The target is an archaeal Sm domain-containing protein. Its site combines an N-terminal helix with a largely hydrophobic strand near the C-terminus.

Target sequence: MRPLTLLMKSVGSNVRLKLKDNSIYVGRLIECDEHMNVILQNAQEIIDEEKRIGYGKIFIRGNNILYIIISPGK

The starting binder is a nanobody: QVQLVETGGGLVQAGGSLRLSCAASGNNFSIYIIGWFRQAPGKQRELVAAIVPAGGADYADSVKGRFTISRDNTKGSVYLQMNSLKPEDTAVYYCAAMNIFGNSLLVHYWGRGTQVTVSS

Residues are numbered sequentially along each chain, with no antibody scheme. All structures and outcomes here are computed rather than measured, and real binding may differ.

At the start, binder Ile33, Leu47, Ala50, Val52, Asp58 and Leu105 cover the target's N-terminus and helix. Binder Ile31, Pro53 and CDR3 residues 100 to 102 meet the strand. Each candidate is made from the best design so far, called the parent.

The first candidate carries Ala50Gly and Gly56Asn, and next to the parent it is predicted to bind worse. In CDR2, Ala50 rests against target Met1 and Leu6, which glycine hardly reaches. Asn56 gains packing and a hydrogen bond to the backbone of target Lys9. The missing methyl may outweigh that gain, though neither mutation is tested alone.

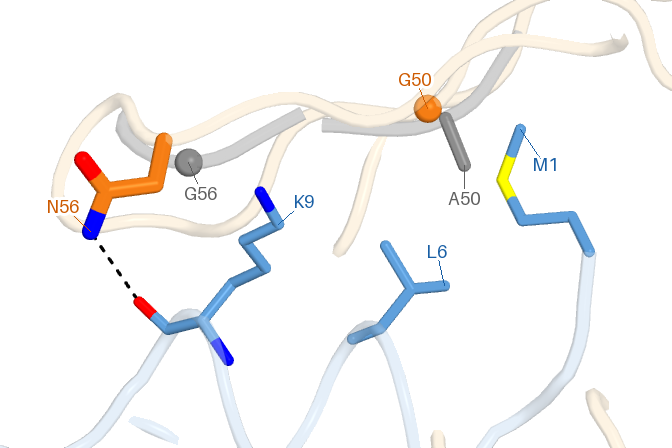
Ala50Gly and Gly56Asn beside target Met1, Leu6 and Lys9, with old side chains gray, new ones orange and target residues blue. These views use one predicted model apiece and draw its polar contacts as dashes; the description keeps to bonds found in a majority of the models.

For Ala50Met with Ile100Thr, the predicted consequence is a large loss in binding. Binder Ile100 lies against target Pro3, Leu7 and Ile68 and shares a backbone hydrogen bond with Ile68. The candidate cannot be placed reliably. Threonine may be too polar for that patch, or methionine too long for position 50.

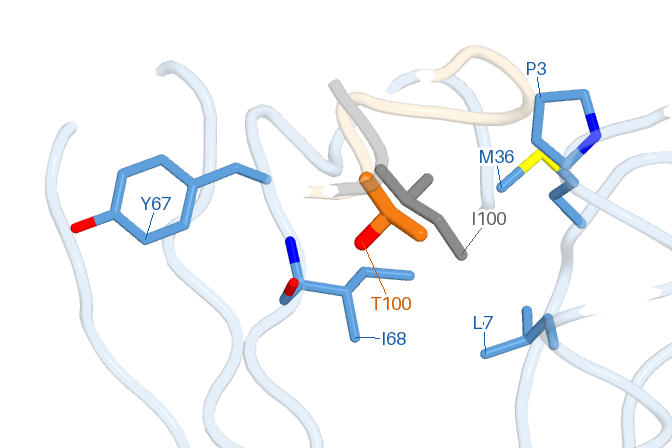
Ile100Thr laid onto the parent's pose, with target Pro3, Leu7 and Ile68.

With Ile33Trp and Ser104Val, modelled association deteriorates sharply. In the parent, CDR1's Ile33 contacts target Leu6, while CDR3's Ser104 only grazes target Pro3. No dependable binding arrangement emerges, so crowding of the helix by the bulky tryptophan is only a plausible guess.

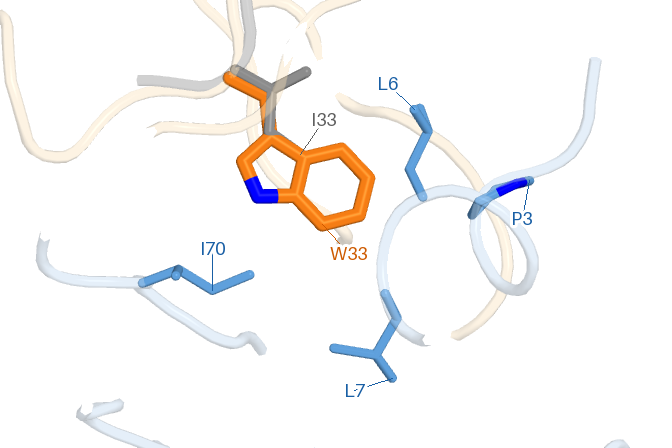
Ile33Trp with target Pro3, Leu6, Leu7 and Ile70.

The computed interface for Ala54Ser is about as good as the parent's, and the mutation is not kept. This CDR2 alanine skims target Ser13. Serine also brushes target Lys9, Ser10 and Pro72, but its hydroxyl finds no firm partner.

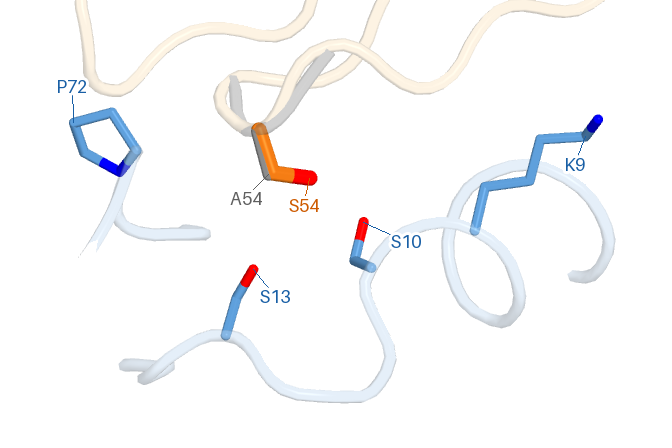
Ala54Ser with target Lys9, Ser10, Ser13 and Pro72.

With Ile33Leu, predicted binding stays about level. Both side chains sit against target Leu6, suggesting that either aliphatic shape of this size serves. The parent retains isoleucine.

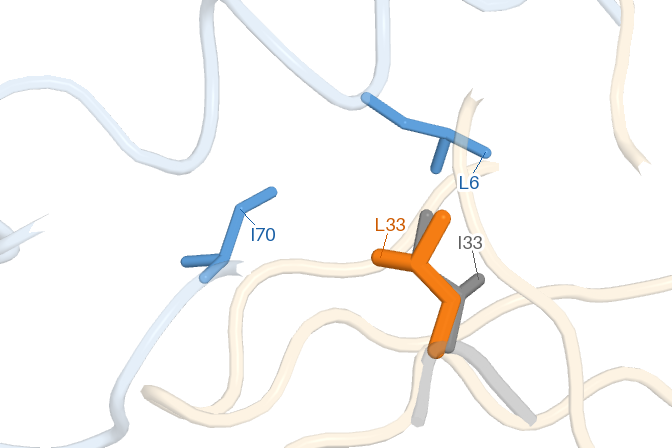
Ile33Leu with target Leu6 and Ile70.

Next to the parent, the candidate with Ile31Val and Pro53Ala is expected to bind worse. Shortening CDR1's Ile31 reduces its packing against target Ile69 to a glancing contact. In CDR2, Ala53 meets target Pro72 where proline met Ile70. Both changes appear to loosen the hold on the strand's hydrophobic residues.

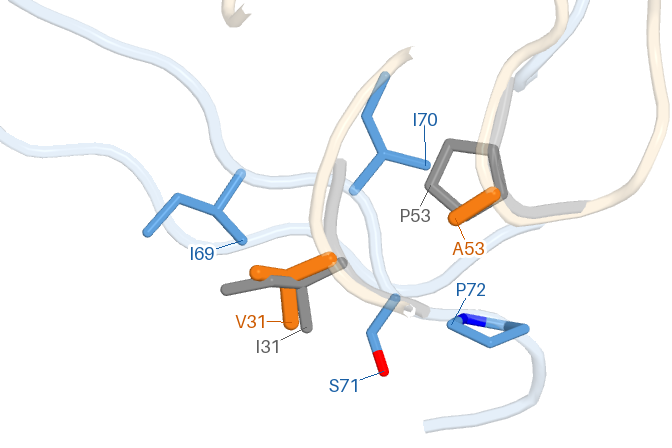
Ile31Val and Pro53Ala with target Ile69, Ile70, Ser71 and Pro72.

Pro53Ala alone brings a predicted loss in complex formation. Alanine contacts target Ser71 and Pro72 but again gives up Ile70. This mutation is therefore harmful without Ile31Val, perhaps because the proline ring both fits the surface and stiffens CDR2.

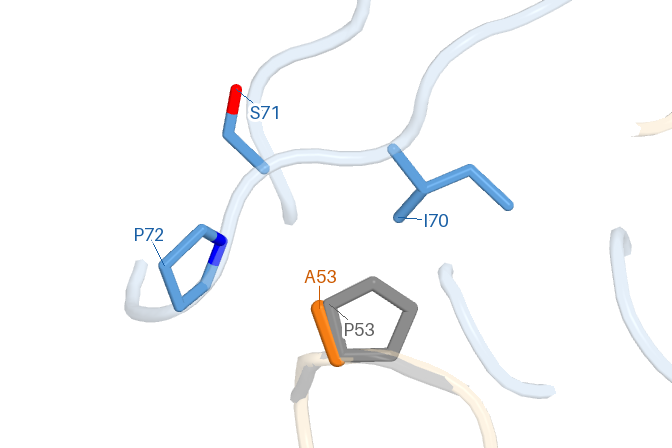
Pro53Ala with target Ile70, Ser71 and Pro72.

With Asp58Leu and Ile100Pro, association is predicted to weaken greatly. The parent's Asp58, in CDR2, lies against target Met1 and Thr5, but the candidate's contacts are too uncertain to read. Proline has no amide hydrogen and restricts the backbone, so it could disrupt pairing with target Ile68. Leu58 may also contribute.

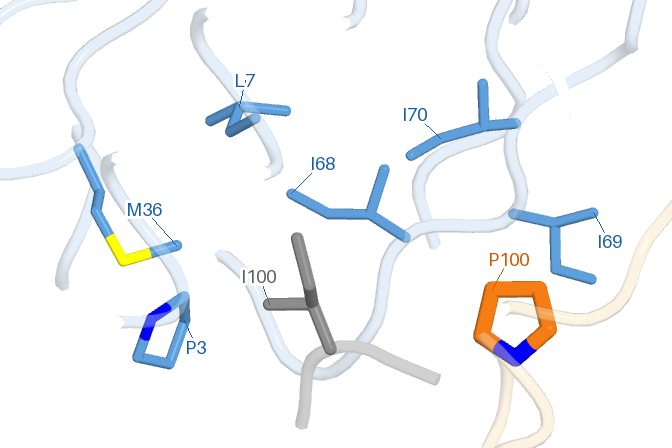
Ile100Pro laid onto the parent's pose, with target Pro3, Leu7 and Ile68.

The modelled interface for Asp58Phe with Gly102Phe is worse than the parent's, and its geometry is unresolved. Binder Gly102 normally makes a backbone hydrogen bond with target Leu66. A large ring could hinder that close approach, or fit poorly at position 58.

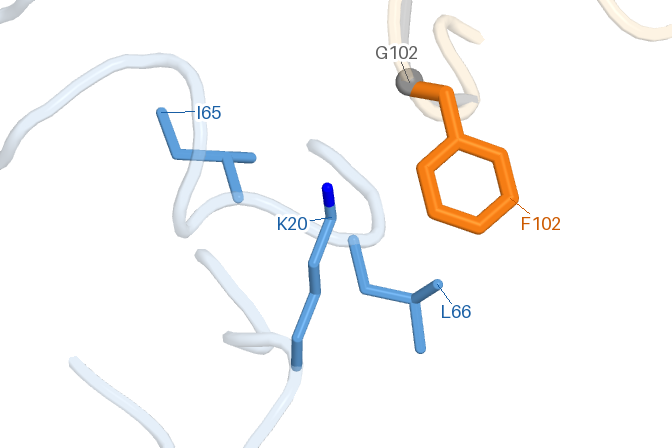
Gly102Phe with target Lys20, Ile65 and Leu66.

With Ala57Asp and Phe101Tyr, predicted binding goes up. In CDR2, Ala57 scarcely reaches target Lys9, whereas Asp57 hydrogen-bonds to it through the binder's backbone and brings a complementary charge nearby. Tyr101 preserves the aromatic contact with target Leu66. Either could be responsible, and both pass into the new parent.

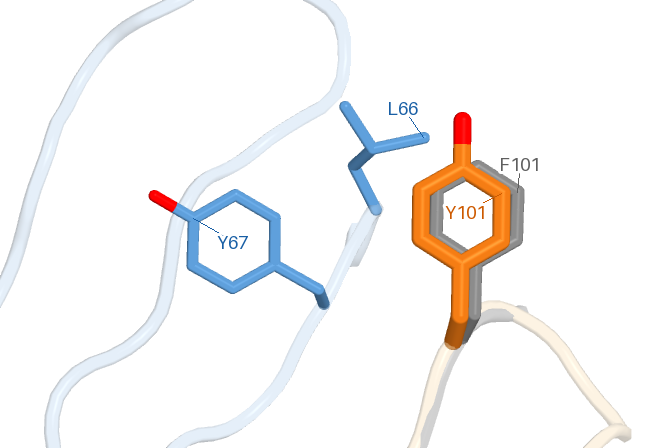
Phe101Tyr with target Leu66 and Tyr67.

Next to this parent, the Leu105Lys candidate is predicted to bind far worse. CDR3's Leu105 covers target Pro3 and Leu6, and with lysine the binder finds no convincing placement. The likely cause is the cost of burying a charge against the helix's nonpolar face.

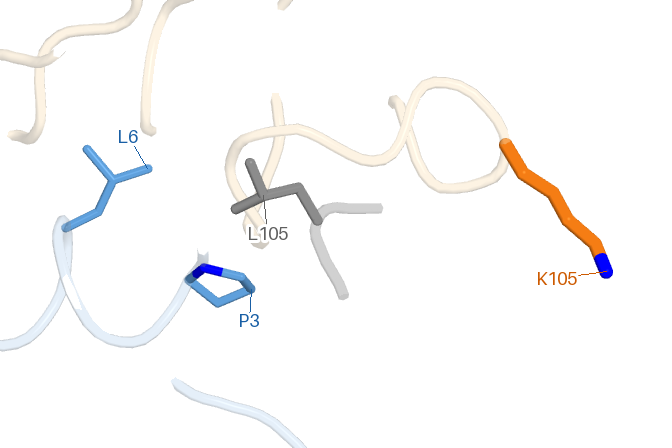
Leu105Lys laid onto the parent's pose, with target Pro3 and Leu6.

For Ile31Leu, the computed effect on complex formation is a gain, and the mutation is carried forward. Packing shifts from target Ile69 to Ser71. Leucine's different branching may suit the end of the strand, although this exchange of contacts does not itself explain the improvement.

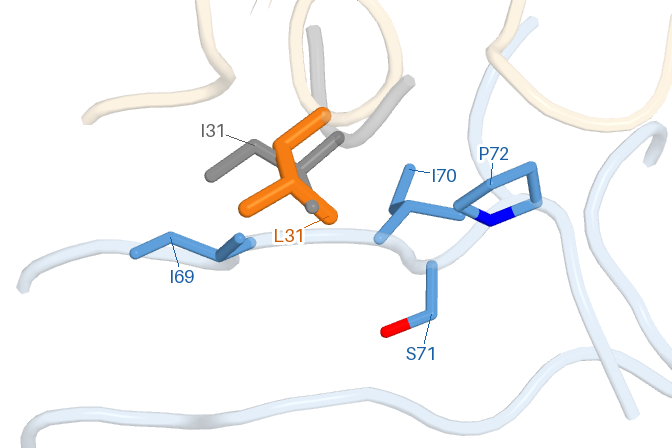
Ile31Leu with target Ile69, Ile70, Ser71 and Pro72.

With Asp58Glu and Ser104Ala, modelled association deteriorates. Glu58 keeps the contacts with target Met1 and Thr5 and adds a salt bridge to Lys9, while binder position 104 still only grazes target Pro3. The contacts do not account for the loss, and a new salt bridge evidently does not guarantee a better design.

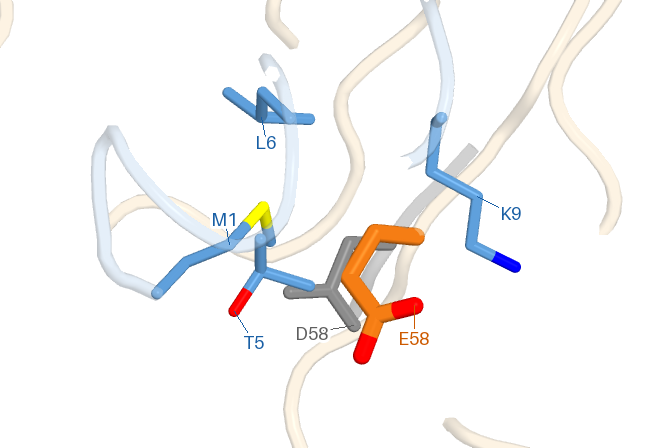
Asp58Glu with target Met1, Thr5, Leu6 and Lys9.

The interface for Gly102Asp with Leu105Arg is expected to be far poorer than the parent's. No trustworthy complex is obtained. Charges replace both the glycine that pairs with target Leu66 and the leucine that covers target Pro3 and Leu6. The result echoes Leu105Lys, but the aspartate's share is unknown.

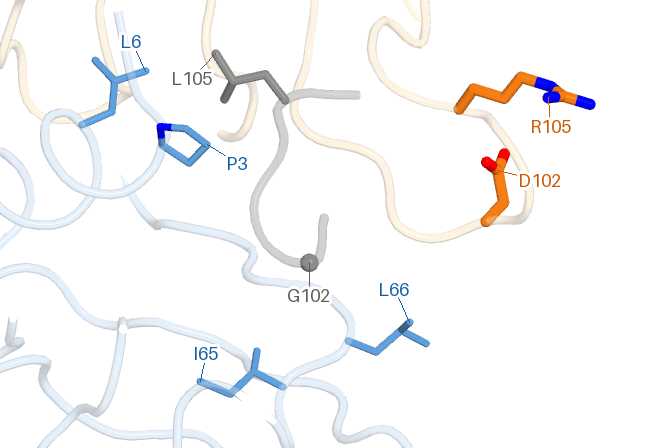
Gly102Asp and Leu105Arg laid onto the parent's pose, with target Pro3, Leu6, Ile65 and Leu66.

With Pro53Val and Tyr59Gln, predicted binding drops steeply. Pro53 in this parent touches target Ile70 and Pro72, and valine keeps both and adds Ser71. Binder position 59, also in CDR2, stays marginal to target Met1, while binder Val52 loses target Lys9. These modest changes hardly explain so large a drop, but losing proline may alter the loop's shape.

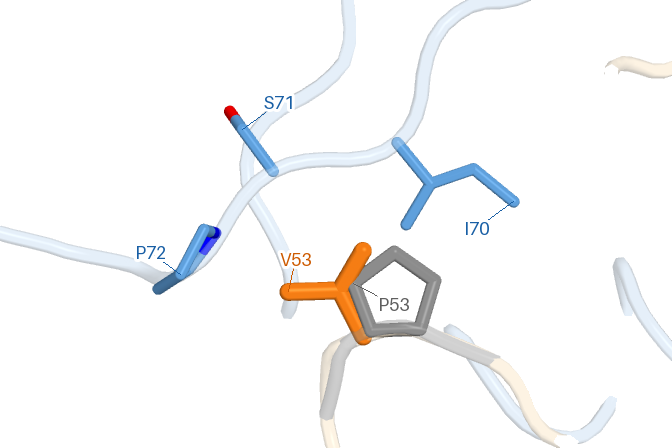
Pro53Val with target Ile70, Ser71 and Pro72.

Next to the parent, the candidate with Ser30Asp and Leu106Arg is predicted to bind better, and both mutations are kept. CDR1 position 30 lies against target Pro72 before and after, and neither residue at CDR3 position 106 makes a lasting target contact. Elsewhere, binder Tyr101 gains target Tyr67, and binder Val52 loses target Lys9, so that contact appears dispensable. The benefit may be indirect and cannot be assigned to either mutation.

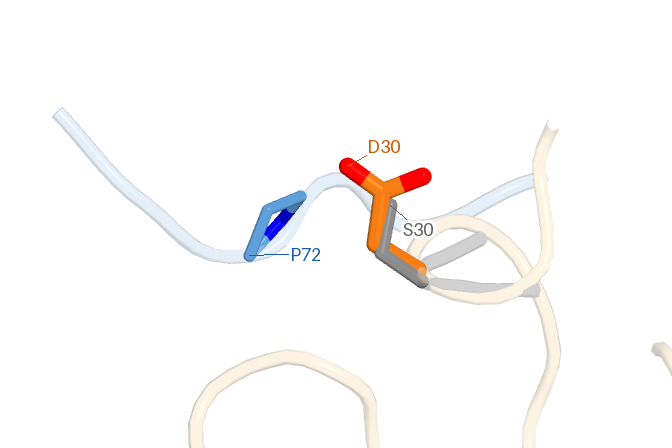
Ser30Asp with target Pro72.

This candidate is the best overall, carrying Ser30Asp, Ile31Leu, Ala57Asp, Phe101Tyr and Leu106Arg. It is predicted to bind far better than the starting design, with moderate confidence in the modelled interface.

Final sequence: QVQLVETGGGLVQAGGSLRLSCAASGNNFDLYIIGWFRQAPGKQRELVAAIVPAGGDDYADSVKGRFTISRDNTKGSVYLQMNSLKPEDTAVYYCAAMNIYGNSLRVHYWGRGTQVTVSS

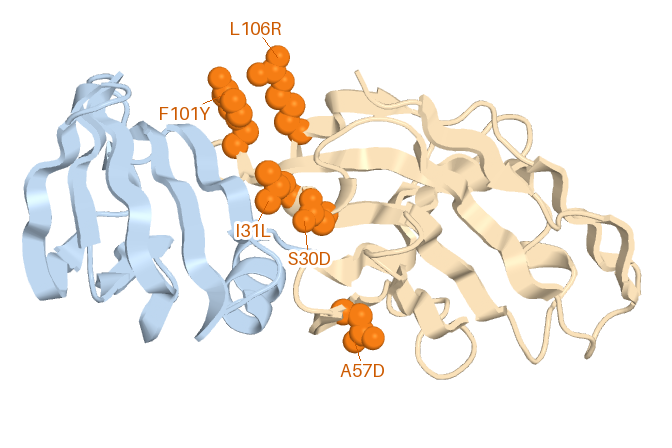
The whole final complex, with the target pale blue, the binder pale orange and side chains that differ from the start as orange spheres.

For this target, the predictions favor a binder that covers the helix with nonpolar side chains and pairs its backbone with the strand. In CDR3, Ile100 and Gly102 supply the hydrogen bonds to target Ile68 and Leu66, an aromatic residue at 101 lies over target Leu66 and Tyr67, and Leu105 shields target Pro3 and Leu6. Binder Ala50, Val52 and isoleucine or leucine at 33 complete the cover of target Leu6, while binder Leu47 and Asp58 meet target Met1.

Toward the strand's end, the predictions prefer leucine at binder position 31 and proline at 53. They accommodate charge at the margins, with Asp57 favored alongside Tyr101, and Asp30 alongside Arg106. The clearest things to avoid are a positive charge at 105 and alanine at 53. Evidence from paired mutations also argues, less directly, against threonine or proline at 100, replacing Gly102 or Asp58, tryptophan at 33, and changing the size of Ala50.